Tuning a minibinder against an RNA 2',3'-cyclic phosphodiesterase

The target is an RNA 2',3'-cyclic phosphodiesterase from Oceanobacillus. Its site combines strands carrying aromatic and polar side chains with loops rich in arginine and lysine.

Target sequence: MGNHYFIAVPLPDPIKQDLSRLQAKLKENLTYKQWPVSEDFHITLKFFGDLSDNKVHQLKEHLPEIQKQLAFSINVGKIGFFGDSKRPRVLWSGVEKTESLQSLYSAVEEIASACGIVKENRPYRPHITIAKNWLGEAKGEQIEQLAHMHNEQQIMKVDRIVLYQIFPQQRPKYHPVATFELKGDGDTGSAD

The starting design is a helical minibinder of 81 residues: MEELREELIELYNSSDEEEVDKRFNQILNDGKYSVSEIISVILENISLDSEDKKYLMTLKKQGEKGKDALKKFFHSLIYDA

The two are predicted to dock like this:
């Protein structure tokens, strides 16, 4: 069963719709094993993998501490990839790593650490996966050409984080378990 | 080593992340291959960018002490953390 969890920023519907349209265009020329459905698009903050029910409970108890963070905006867009440039393992839409996003990431790491979960040692690389597990022939120039054709960015608001459970045999496969709202601009700016 | 290579490539390309997690954990714990050997096969056969390669080289130097970190790393490749 799905005992795997992660924390992520969900995307607003207009961004998900744009990413789905981008996927449709990319599928014309590229073959990947997995193309996330619209409901599964996200920006990962921390991947946990397998967690016991007790750890999930502890996370749910401590994650409300994130709600003191102020909501903020980021730029998303521009095609990039992880892996060999001739056979990229993952295609993604870019995510600007602002000071606020880095702070949110770090806060999640600290909360998880307080629950006994080991911190990530690698640098944070925020992104939105749009395809994974390359199946095509190596054609590095196709990826470069597609990146040039699809380099626009959009602004999105980061106003909450979600603890997701993974059900690998379902579509969509990422199911919200708990949602934590950040402080809105109205909470600090207009309500004296 | 050919058996390890084939199994790791199959796991890397699988869409069943939960089964991959189970099978990779078995590879790590059955004693047939050292952590260093597993890392070497990953480096030689799986599509990685330079940051991930550098990280794996760091884990390789840790020997068996790097087992838990290797487990987390492989899971993140599959789940795209």
């Amino acid at each position: 069963m799905g005992n795997h969890y992660f924390i992520a920023v969900p995307l607003p519907d207009p961004i998900k719709q744009d990413l789905s349209r981008l996927q449709a265009k990319l599928k014309e020329n590229l073959t990947y094993k997995q193309w996330p459905v619209s409901e599964d698009f996200h920006i990962t903050l921390k991947f946990f993998g397998d967690l016991s029910d007790n750890k999930v409970h502890q996370l749910k108890e401590h994650l409300p501490e994130i709600q003191k963070q102020l909501a903020f905006s980021i730029n998303v867009g521009k095609i990039g990839f992880f892996g060999d440039s001739k056979r990229p393992r993952v295609l993604w839409s870019g995510v600007e790593k602002t000071e606020s996003l880095q702070s949110l990431y770090s806060a999640v790491e600290e909360i998880a650490s307080a629950c006994g979960i080991v911190k990530e040692n690698r640098p944070y690389r925020p992104h939105i996966t749009i395809a994974k597990n390359w199946l095509g022939e190596a054609k590095g120039e196709q990826i470069e050409q597609l990146a040039h054709m699809h380099n626009e960015q959009q602004i999105m608001k980061v106003d909450r984080i979600v603890l997701y459970q993974i059900f690998p045999q379902q579509r969509p496969k990422y199911h919200p378990v708990a949602t934590f709202e950040l402080k809105g601009d109205g909470d600090t700016g207009s309500a004296d | 080593m050919e058996e390890l290579r084939e199994e790791l490539i199959e796991l890397y390309n699988s869409s069943d992340e939960e089964e991959v997690d189970k099978r990779f954990n078995q590879i790590l714990n059955d004693g047939k291959y050292s952590v260093s050997e597993i890392i070497s096969v990953i480096l030689e056969n799986i599509s990685l960018d330079s940051e991930d390669k550098k990280y794996l080289m760091t884990l390789k130097k840790q020997g068996e002490k790097g087992k838990d970190a290797l487990k987390k790393f492989f899971h993140s490749l599959i789940y795209d953390a």

All structures and changes in binding here are predicted by computation, not measured. Each mutant is built on the running best, initially the starting design, and compared with it. Residues belong to the binder unless marked as the target's.

1. Do E17->D and Y79->M together do anything to binding? Result: not really, the pair is predicted to be neutral. In helix 2, the shorter D17 keeps a salt bridge to target K173 but loses that to target K132. In helix 5, M79 gives up target H4 and I166, stays against target F47 and gains a backbone hydrogen bond to target K132. Neither substitution is kept.

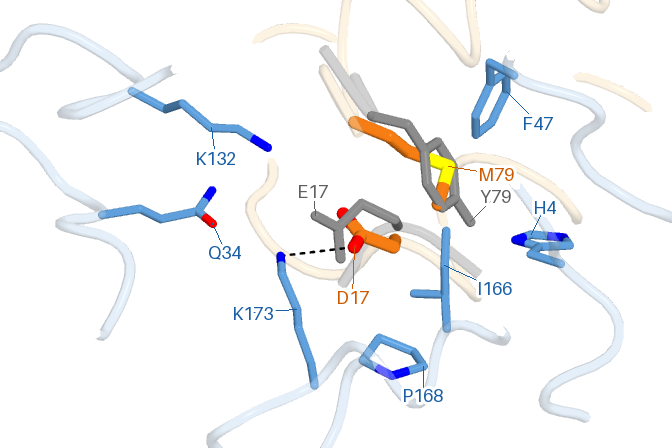
Y79->M and E17->D near target H4, F47, K132 and K173, with old side chains gray, new ones orange and target residues blue. These views use one predicted model apiece and draw its polar contacts as dashes; the discussion ignores those that don't recur across predictions.

2. Claim: the H75->A mutant and the running best bind about equally. True or false? Result: false, the mutant is predicted to bind far better. Alanine in helix 5 touches target F47, as histidine did, but now K72 and S76 also reach that ring, and K72 meets target F48. The smaller side chain may let the helix settle, outweighing lost hydrogen bonds to target R122 and H127. This becomes the running best.

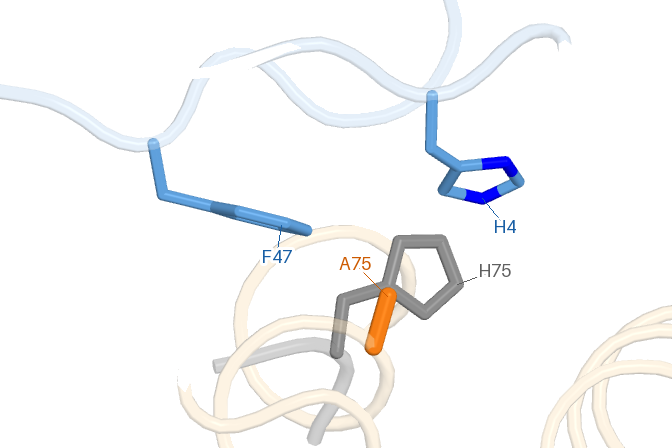
H75->A beside target H4 and F47.

3. How does a mutant with E18->M and D49->S compare in affinity? Result: it is predicted to fall far short. Position 18 still rests against target M1 and P168. In a loop, S49 trades a salt bridge with target R125 for a hydrogen bond and loses target F82 and G83. That makes D49->S the likelier cause, though it is not tested alone. Both are dropped.

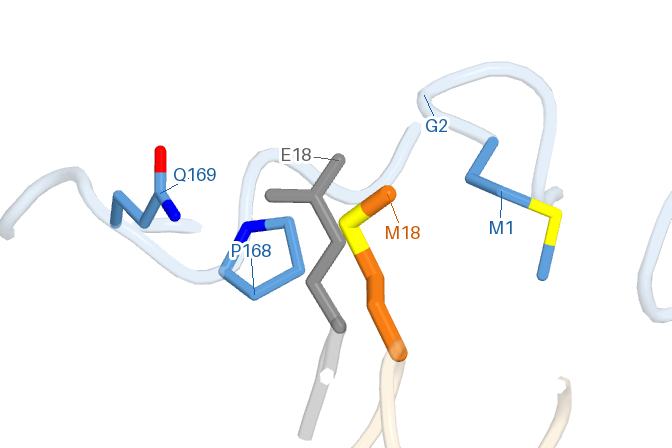
E18->M near target M1 and P168.

4. Would I78->V with D80->K loosen the binder's grip? Result: yes, the modelled grip loosens greatly. V78 preserves a backbone hydrogen bond to target K132. In the tail, K80 shifts from target V90 toward target T44 and F47, and bonds to target T129 through its backbone instead of its side chain. Positive charge may suit this basic site poorly. The running best stands.

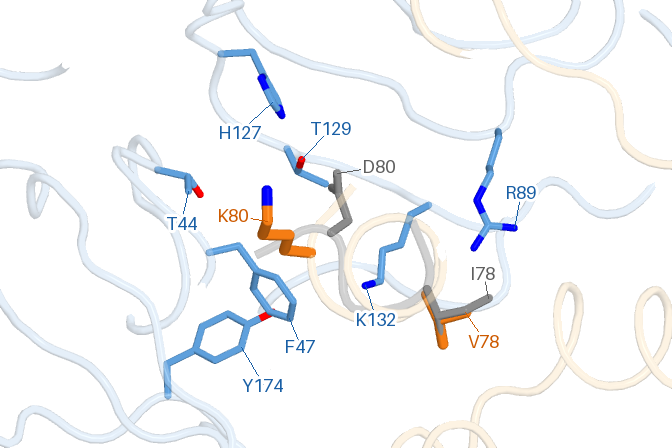
D80->K and I78->V among target T44, F47, T129 and K132.

5. Does A75->V change binding at all? Result: not really, predicted binding is about the same. Valine still touches target F47. Elsewhere, K72 loses that ring while new hydrogen bonds form, including D80 to target H127. Position 75 seems to accept either compact nonpolar side chain. Alanine stays.

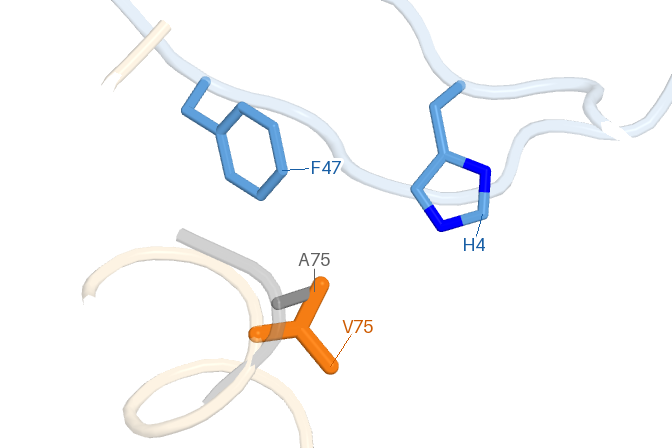
A75->V beside target H4 and F47.

6. Claim: N13->D with D80->L leaves binding about equal. True or false? Result: false, the mutant is predicted to bind better. D13 in helix 1 retains its backbone hydrogen bond to target K33. L80 leaves target V90 and T129 to nestle against target F6, T44, F47 and Y174, its backbone bonding to target K132. Leucine plausibly suits this aromatic patch, although the gain belongs to the pair. Both are carried forward.

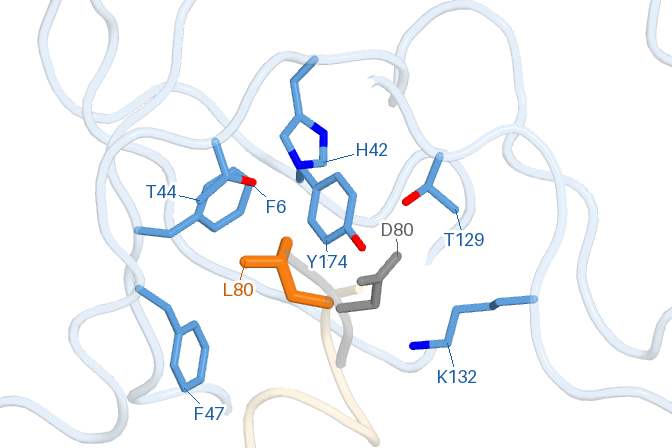
D80->L among target F6, T44, F47 and Y174.

7. How does the F73->Q mutant measure up to the running best? Result: its computed affinity is far lower. F73 in helix 5 lies against target R122, and aromatic rings pair well with arginine's flat, charged end. Losing that pairing may matter, but the mutant cannot be placed reliably, so its contacts offer no explanation. F73 stays.

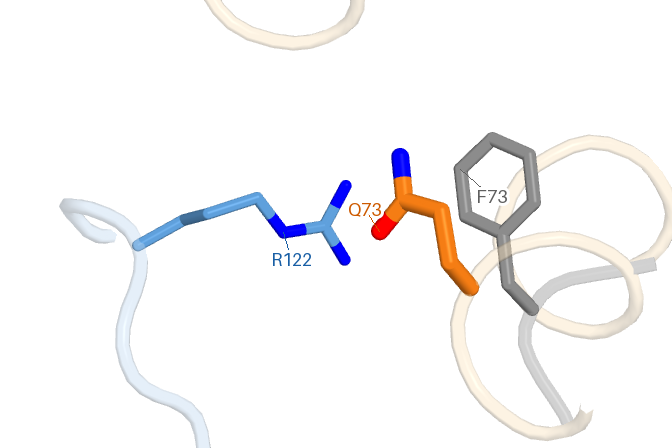
F73->Q beside target R122.

8. If the I78->F mutant were made, would it lose grip? Result: yes, its grip is expected to loosen. Either side chain at this helix 5 position leaves the backbone bonded to target K132. L80 loses target Y174, yet neighbouring residues gain contacts, so the cause is unclear. Isoleucine is retained.

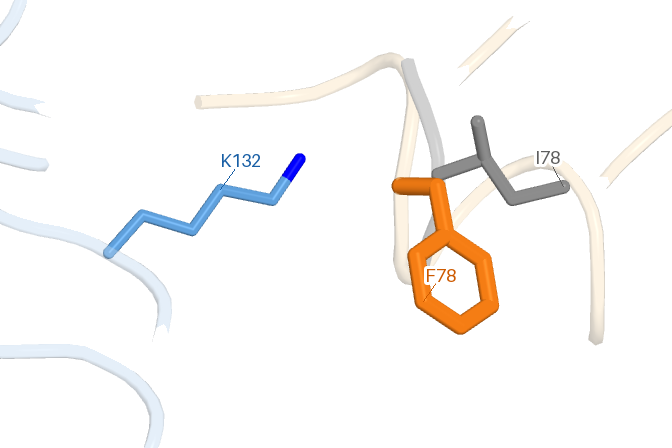
I78->F beside target K132.

9. Does K72->A do anything to binding? Result: yes, it sharply weakens predicted binding. K72 in helix 5 sits near the like charge of target K46, but also lies across target F47 and F48. Alanine only grazes target F47. The packing of lysine's long chain apparently outweighs any repulsion, and K72 stays.

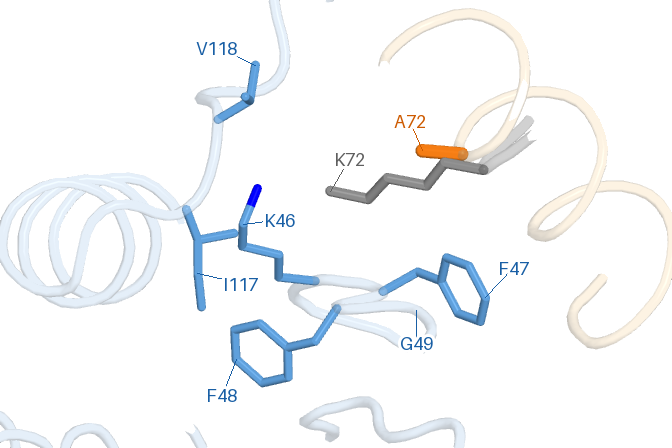
K72->A near target K46, F47 and F48.

10. Claim: a mutant with E51->D and L80->K matches the running best. True or false? Result: false, it is predicted to bind worse. D51 in helix 4 keeps target P123 but no longer reaches target R125. K80 forfeits leucine's aromatic packing and merely brushes the surface. Lysine here again accompanies a loss, though never in isolation. Neither substitution is kept.

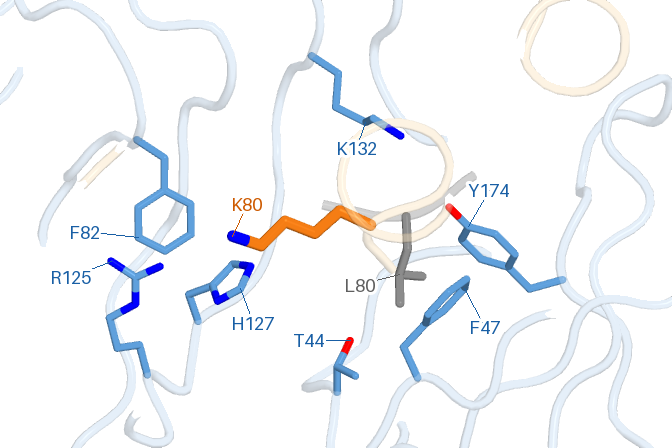
L80->K near target F47, H127, K132 and Y174.

11. How does a mutant with Y12->N and S76->Q compare in affinity? Result: it is predicted to outperform the running best. N12 in helix 1 gives up tyrosine's packing against target R89 and W134. In helix 5, the longer Q76 stays on target F47 and adds a hydrogen bond to target R122, while S47 gains one to the backbone of target R87. These bonds may explain the gain, but neither substitution can be credited alone. Both join the running best.

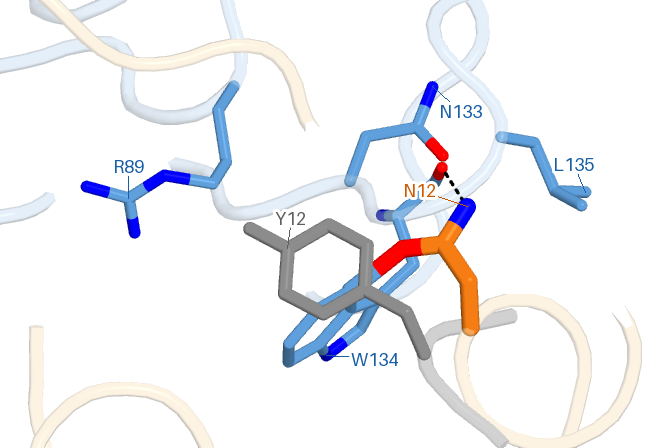
Y12->N near target R89 and W134.

12. Would D52->P cost the binder some grip? Result: yes, the modelled grip loosens. D52 in helix 4 forms salt bridges with target R89, R122 and R125, whereas uncharged proline scarcely reaches the last of these. F73 also loses target R122. Proline may disturb the helix besides removing the charge. D52 stays.

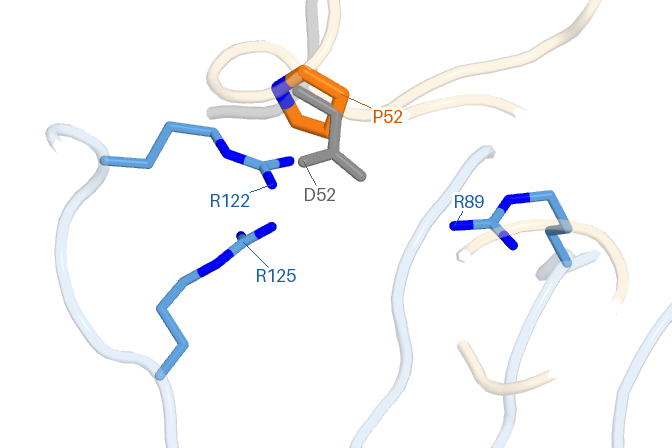
D52->P among target R89, R122 and R125.

13. Do N12->D and S15->D affect binding? Result: not really, together they are computed to be neutral. D12 gains a salt bridge to target R89 and a backbone hydrogen bond to target K33, while loop position 15 remains peripheral. The contacts do not explain why no benefit follows. Neither is adopted.

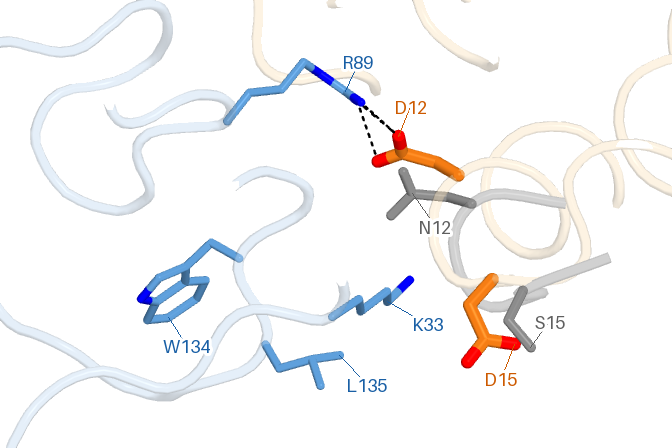
N12->D and S15->D near target K33 and R89.

14. Claim: the A81->K mutant binds about as well as the running best. True or false? Result: true, according to the prediction. The terminal residue moves from target V90 and T129 to target F82, with backbone hydrogen bonds to target R89 and K132. Repulsion from nearby target R122 and R125 may offset these new contacts. Alanine remains.

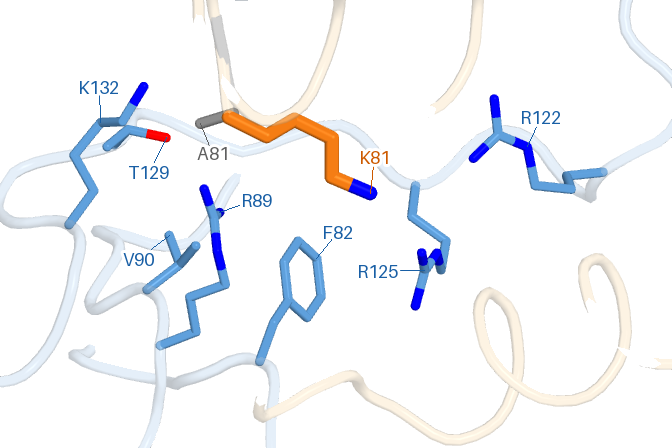
A81->K near target F82, R89, R122 and R125.

15. How does the L80->M mutant compare with the running best? Result: its predicted affinity matches closely. Methionine keeps target F6, T44 and F47, loses target H42 and Y174, and adds a backbone hydrogen bond to target K132. A similarly sized hydrophobic side chain seems to serve equally well. Leucine stays.

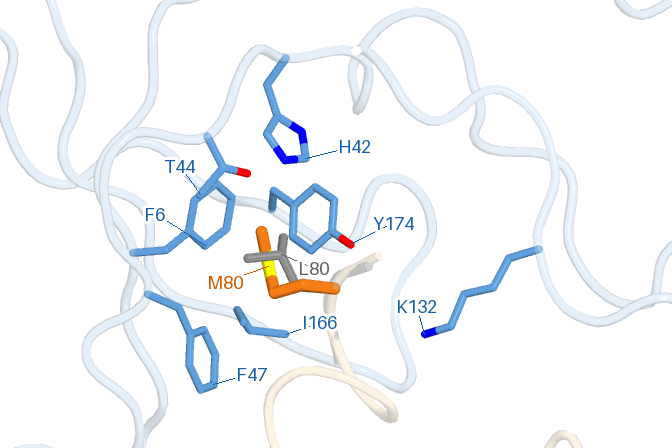
L80->M among target F6, T44, F47 and Y174.

The best design overall is mutant 11, carrying Y12->N, N13->D, H75->A, S76->Q and D80->L. It is predicted to bind far better than the start, with a confidently modelled interface.

Final sequence: MEELREELIELNDSSDEEEVDKRFNQILNDGKYSVSEIISVILENISLDSEDKKYLMTLKKQGEKGKDALKKFFAQLIYLA

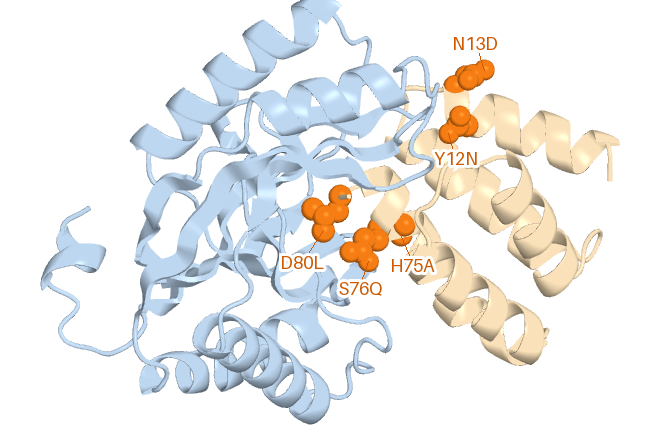
The final complex, with the target pale blue, the binder pale orange and side chains that differ from the start as orange spheres.

What does this target want? The predictions favor helix 5 lying against target F47, with compact alanine or valine at 75 and lysine's long chain at 72. They favor an aromatic ring at 73 against target R122, which glutamine at 76 can also reach, and leucine or methionine at 80 on the aromatic patch. Aspartates at 49 and 52 complement the target's arginines. The preferences at 49 and 76, and for leucine over charged residues at 80, rest on paired substitutions.

The predictions argue against histidine at 75, alanine at 72, glutamine at 73, phenylalanine at 78 and proline at 52, and probably against serine at 49 and lysine at 80.